# Mutating a minibinder against a DUF1330 protein

The target is a DUF1330 domain-containing protein from Novosphingobium.

Target sequence: MTDTPKGYVVAEVDVHDAEGFAAYRAAVPAVIAQFGGRYVVRGGAITGVEGGAPTGRIVIVEFPSKAQAEAFVNSAEYAPVAAIRQRTSSSRLFVVEGVEG

Starting binder: NNEGLTEEEKERDRTLFEAILVILRSTYRAVKALKERGADPEAIRQLAEDAVDVAEELMGKIRLDDEGMKRIFEREKRELEELANQ

Co-folded model of the target and the binder:
Amino acid sequence: MTDTPKGYVVAEVDVHDAEGFAAYRAAVPAVIAQFGGRYVVRGGAITGVEGGAPTGRIVIVEFPSKAQAEAFVNSAEYAPVAAIRQRTSSSRLFVVEGVEG
Amino acid sequence: NNEGLTEEEKERDRTLFEAILVILRSTYRAVKALKERGADPEAIRQLAEDAVDVAEELMGKIRLDDEGMKRIFEREKRELEELANQ
């Protein structure tokens, strides 16, 4: 039996409405948990090394598979929560597959 | 009443209240799904507690004095807490 590679939602988030974004931070953990995700990076300190460091916070959420990460980002459950992020911040989000394990 | 608030301030508070409801409703739906899967009850309670704590903090920042908003908030908060502790 082979292990399914993990899936990762990777986000760079530049917040411009701190109070509104606090609501996003409060709403999203439960939806992540519902879809089997766990935070592996959540706004941790950044050390720039080469090519310029990100300007915003970095968030990385690990899911059991890329398909599950995609299900989360496309879900009806996430949509109203995503709307809060979208109006309170400028962000880049993408899903990437991890290595086989 | 709301005599000291501009229309901009009222609208900001309405938008914030909508986001507060998203916290409670998204958490409620997720808790329900997690309970149906048999997820750890302590983890479920923690998710609900964390969500309620922030929702209460943000509710305290709403200046708009609206009894309907307060009633909806208290009802939805109670419903989430009850579900999480079942």

Every structure and outcome here is a computer prediction, with no laboratory measurement behind it.

## Step 1: L58I

Is L58I likely to hurt the interaction with the target? Yes, the predicted loss is large, and the starting design remains the running best.

L58, on the binder's second helix, rests against target A22 and A23, whereas isoleucine reaches only A23. Binder A19 also loses target I84, and binder L34 loses target Q34. Isoleucine branches closer to the backbone, so it probably fits this patch less well despite being equally large.

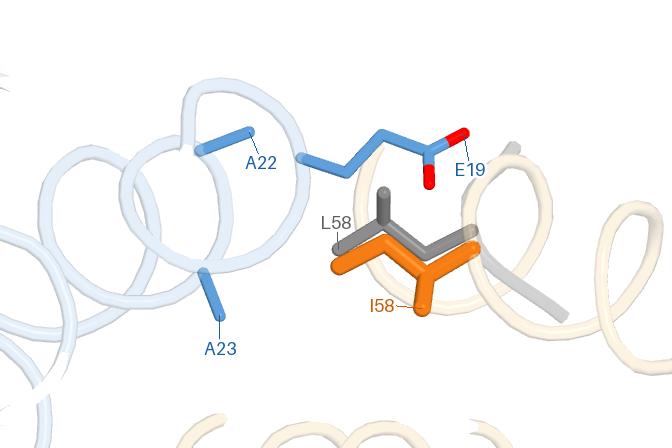
L58I beside target E19, A22 and A23, with the old side chain gray, the new one orange and target residues blue. These views use one predicted model apiece and draw its polar contacts as dashes; the text follows the consensus of the predictions, so the two can differ.

## Step 2: L47A

What impact does L47A have on binding strength? Predicted strength falls sharply, so leucine stays.

From the second helix, L47 covers target P29 and A30, while alanine makes no lasting contact. Binder T27 and L34 also lose their neighboring contacts, suggesting that the leucine's nonpolar bulk supports this whole end of the interface.

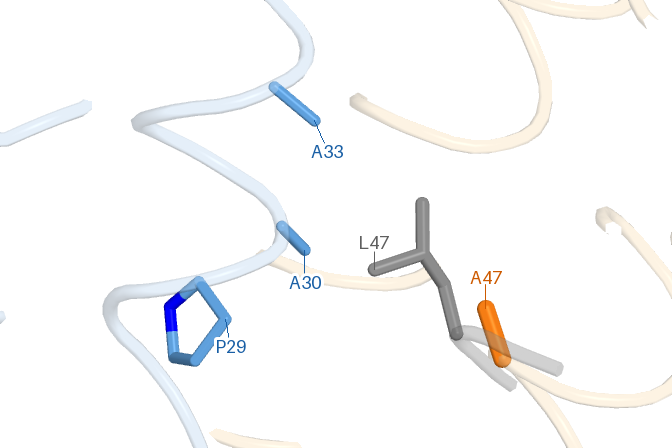
L47A with target P29, A30 and A33.

## Step 3: V22S and A51K

In what direction, if any, do V22S and A51K move binding? Far downward in the prediction, and neither is kept.

V22, on the first helix, nestles against target P80, V81 and I84, while A51, on the second, grazes target A26. The variant cannot be placed reliably. Serine may be too small and polar for that hydrophobic cluster, or lysine too bulky for its site.

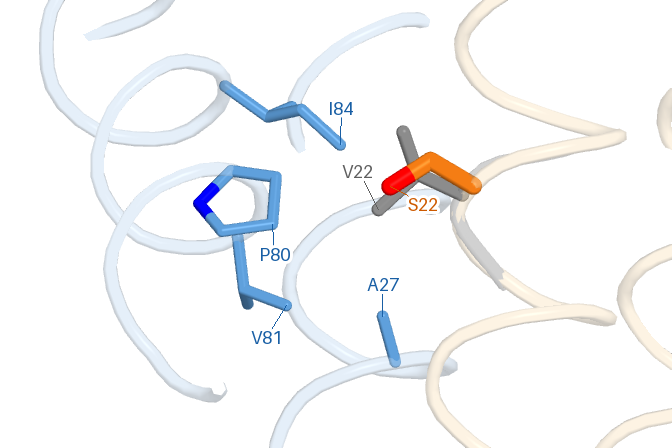
V22S, overlaid on the earlier pose, with target A27, P80, V81 and I84.

## Step 4: R12Y and R37S

Is binding impaired by R12Y with R37S? Yes, the model has it severely impaired, and both arginines stay.

At opposite ends of the first helix, R12 forms a salt bridge with target E19 and R37 hydrogen-bonds to the backbone of target Q34. Tyrosine lacks the charge and serine the reach, which may explain why the variant's position is uncertain. Their separate costs are unknown.

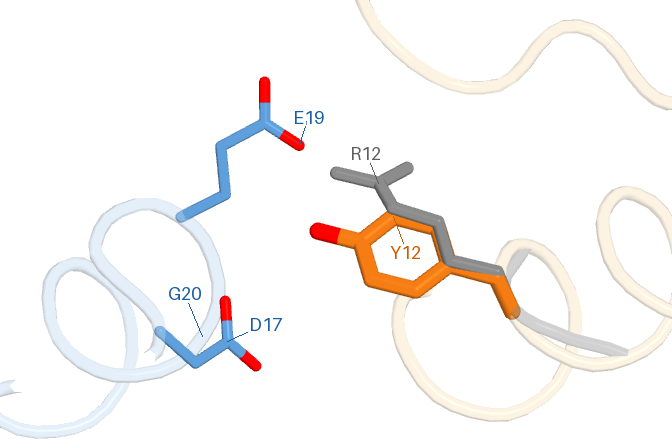
R12Y, overlaid on the earlier pose, with target D17, E19 and G20.

## Step 5: S26E and A30V

Would S26E with A30V be likely to hurt the interaction? Yes, it is predicted to suffer badly, and the pair is dropped.

On the first helix, S26 brushes target A27, V31, E77 and V81, and binder A30 meets target A30. No dependable binding mode emerges. Glutamate could repel E77, valine could crowd the target helix, or both.

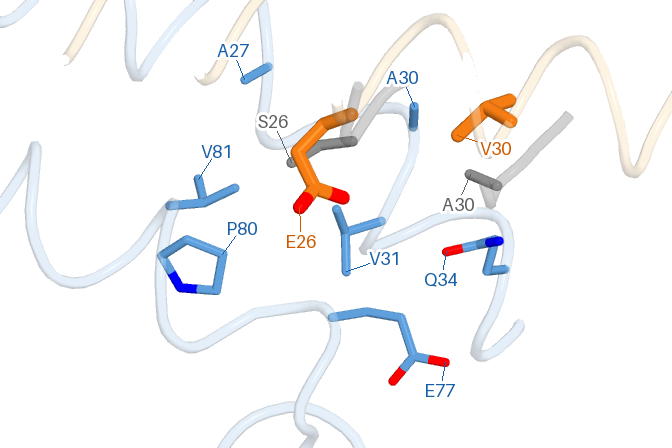
S26E and A30V with target A27, A30, V31, Q34, E77, P80 and V81.

## Step 6: A33I and L58Y

How do A33I and L58Y affect binding strength? Computed strength decreases greatly, leaving the running best unchanged.

Binder A33, on the first helix, touches target Q34, and L58 covers target A22 and A23. Both replacements add bulk, and the model finds no convincing placement. Crowding is plausible, but cannot be pinned on either mutation.

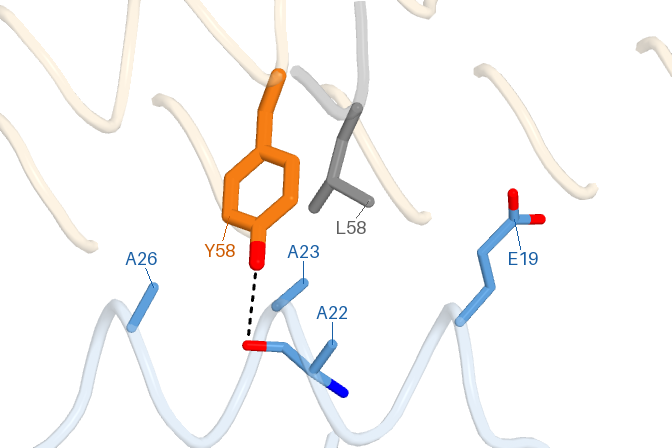
L58Y with target E19, A22, A23 and A26.

## Step 7: E11R

Which way, if at all, does E11R move binding? Steeply downward, by prediction, so glutamate stays.

Neither side chain at this first-helix position holds a contact with the target. The contacts do not explain the result.

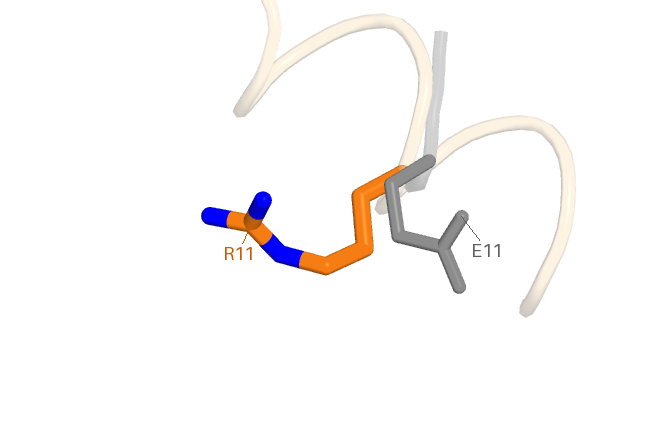
E11R, with no target residue near enough to draw.

## Step 8: I23F

Does I23F impair binding? Yes, the expected impairment is severe, and the mutation is discarded.

I23, midway along the first helix, lies against target A23 and A26. With phenylalanine, the binder's placement becomes uncertain. Those alanines allow a close approach, which a rigid aromatic ring probably obstructs.

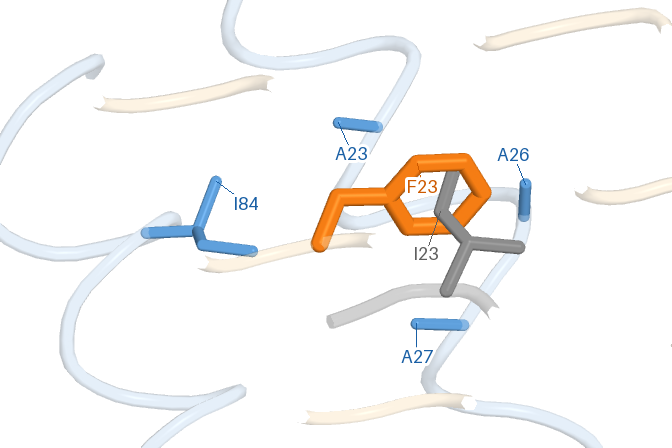
I23F with target A23, A26, A27 and I84.

## Step 9: L34Y

Is L34Y likely to harm the interaction? Yes, the modelled harm is large, and the running best stands.

L34, late in the first helix, leans on target A33 and Q34. The tyrosine variant has no trustworthy docking position. The site may need leucine's compact, nonpolar shape.

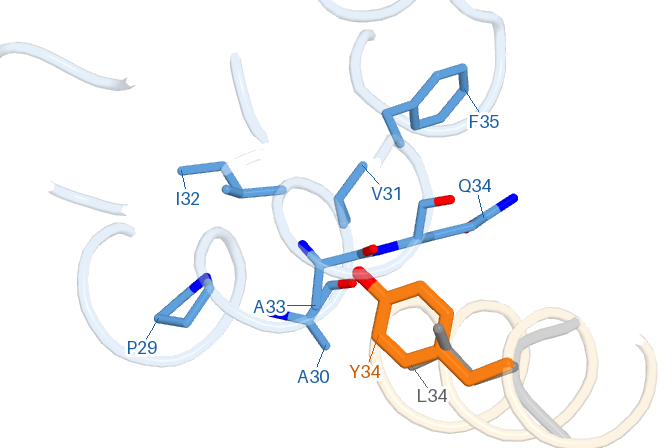
L34Y, overlaid on the earlier pose, with target residues P29 through F35.

## Step 10: L34K

What does L34K do to binding strength? Predicted strength drops a long way, so L34 is retained.

Leucine's fit against target A33 and Q34 again gives way to an uncertain complex. Lysine is flexible and charged, quite unlike tyrosine, which strengthens the inference that this site prefers a branched hydrocarbon.

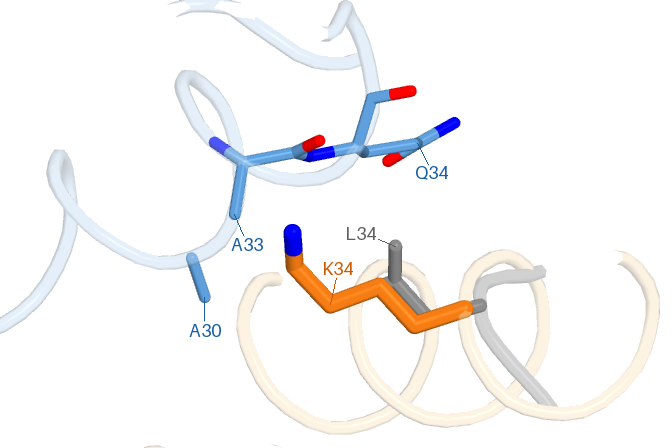
L34K, overlaid on the earlier pose, with target A30, A33 and Q34.

## Step 11: A30L

In what direction, if any, does A30L shift binding? Strongly downward in the model, and it is not kept.

Binder A30 sits directly against target A30. With leucine, the binder moves and the new side chain only skims target A33. Binder A19 and V22 lose target I84, and I23 loses target A23. The larger residue seems to pry the surfaces apart.

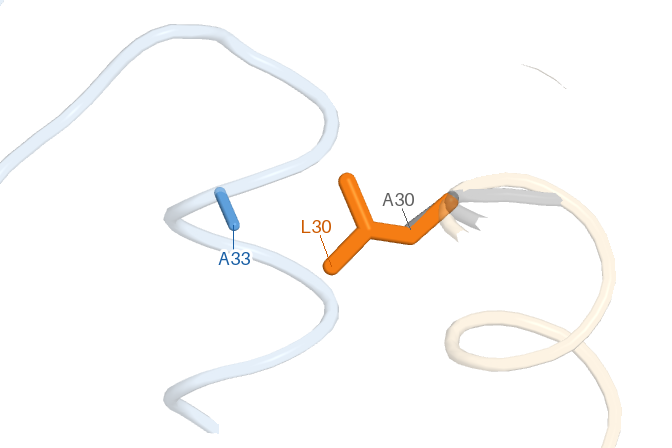
A30L near target A33, with the old binder overlaid on the new pose.

## Step 12: A30L and A51M

Is binding impaired by A30L together with A51M? Yes, heavily according to the prediction, and both are set aside.

Binder A30 and A51 lie close to target A30 and A26, respectively, and enlarging both leaves no reliable arrangement. A30L already does poorly alone, so methionine offers no rescue, though its own effect is unknown.

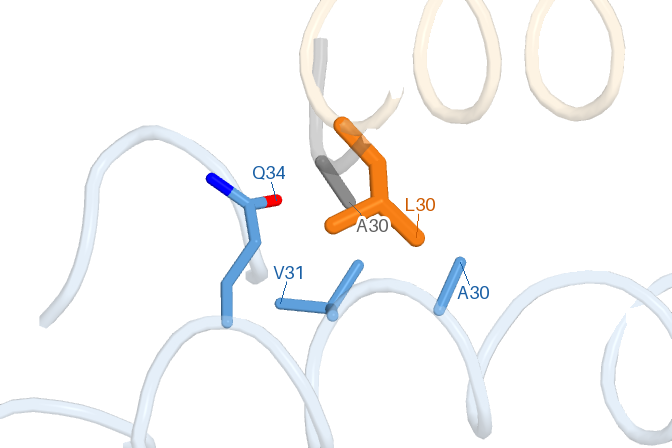
A30L with target A30, V31 and Q34.

## Step 13: S26T and Q86S

Are S26T and Q86S likely to hurt the interaction? No, they are predicted to help, and the design carrying both becomes the running best.

Where binder S26 makes only glancing contacts, threonine settles against target V81. Its extra methyl group plausibly suits that nonpolar neighbor. Position 86, at the binder's tail, has no stable contact before or after. The contacts point toward S26T, but neither mutation is tested alone.

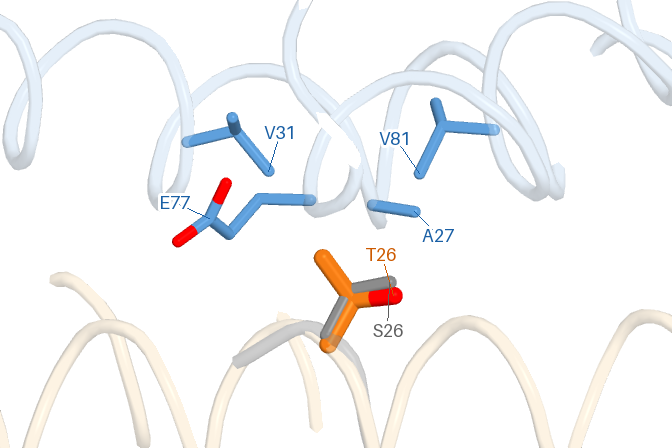
S26T with target A27, V31, E77 and V81.

## Step 14: A30S and L34Y

What is the impact of A30S with L34Y on binding strength? Computed strength plunges, and the step 13 design remains the running best.

In that design, binder A30 touches target A30 and Q34, and L34 touches target A33 and Q34. The double mutant cannot be positioned with confidence. Since L34Y alone is damaging in step 9, this says little about serine.

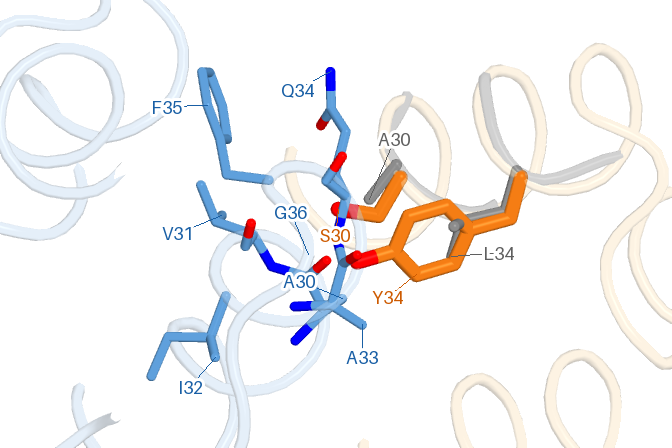
A30S and L34Y, overlaid on the earlier pose, with target residues A30 through G36.

## Step 15: A30S

Which way, if any, does A30S alone move binding? Upward in the prediction, so it joins S26T and Q86S in the running best.

Serine keeps alanine's contacts with target A30 and Q34 and adds a hydrogen bond to Q34. It appears small enough for a gap that leucine overfills, while offering a hydroxyl to a polar partner. This also implicates L34Y in step 14.

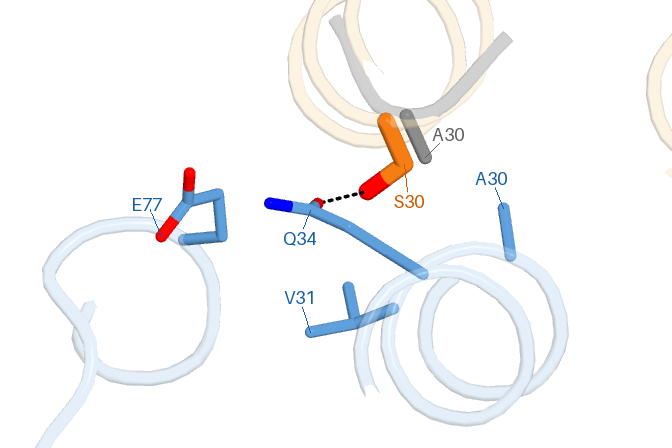
A30S with target A30, V31, Q34 and E77.

## Step 16: S30A and A51G

Do S30A and A51G impair binding? Yes, the predicted loss is large, and neither is adopted.

Binder A30 still meets target A30, but loses serine's contact and hydrogen bond with Q34. Glycine gives up A51's light touch on target A26. Binder T15 gains target R87, while T27 loses target A30 and L34 loses target A33 and Q34. The reversal undoes step 15, and glycine may add to the cost by loosening the second helix.

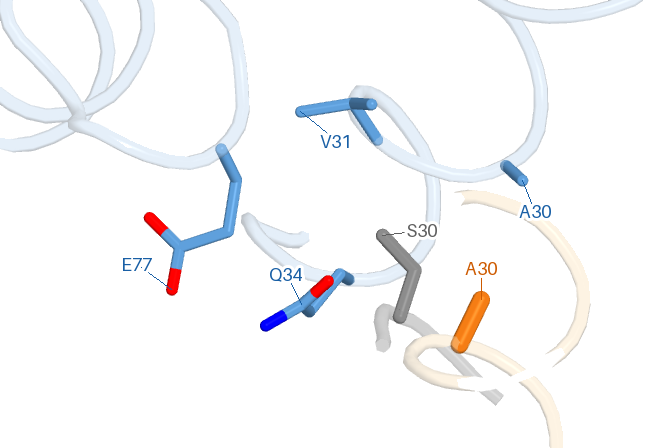
S30A with target A30, V31, Q34 and E77.

## The resulting design

The overall best is the step 15 design, carrying S26T, A30S and Q86S. Its interface is modelled with confidence, and its predicted binding is far better than that of the start.

Final binder: NNEGLTEEEKERDRTLFEAILVILRTTYRSVKALKERGADPEAIRQLAEDAVDVAEELMGKIRLDDEGMKRIFEREKRELEELANS

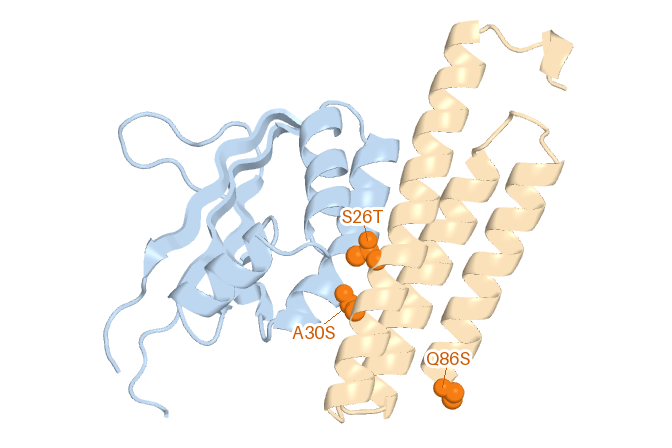
The final complex, with the target pale blue, the binder pale orange and the changed side chains as orange spheres.

## What this target wants from a binder

The predictions favor two helices fitted closely to an alanine-rich surface, mostly through medium-sized nonpolar side chains. On the first helix, binder A19 and V22 meet the target's P80, V81 and I84 patch, I23 covers target A23 and A26, and L34 rests on target A33 and Q34. On the second, L47, V54 and L58 follow the target helix from A30 back to A22.

Small hydroxyl-bearing residues are favored at the center: binder S30 hydrogen-bonds to target Q34, and T26, introduced alongside Q86S, meets target V81. Long, positively charged side chains line the edges, with binder R12 and K61 pairing with target E19, R29 touching target E77, and R37 reaching the backbone of target Q34.

The predictions argue against aromatic rings at binder positions 23 and 34, lysine at 34, bulk at 30, alanine at 47, isoleucine at 58 and, for unexplained reasons, arginine at 11. Alanine is the cautious choice at 51, although every replacement there comes with another mutation.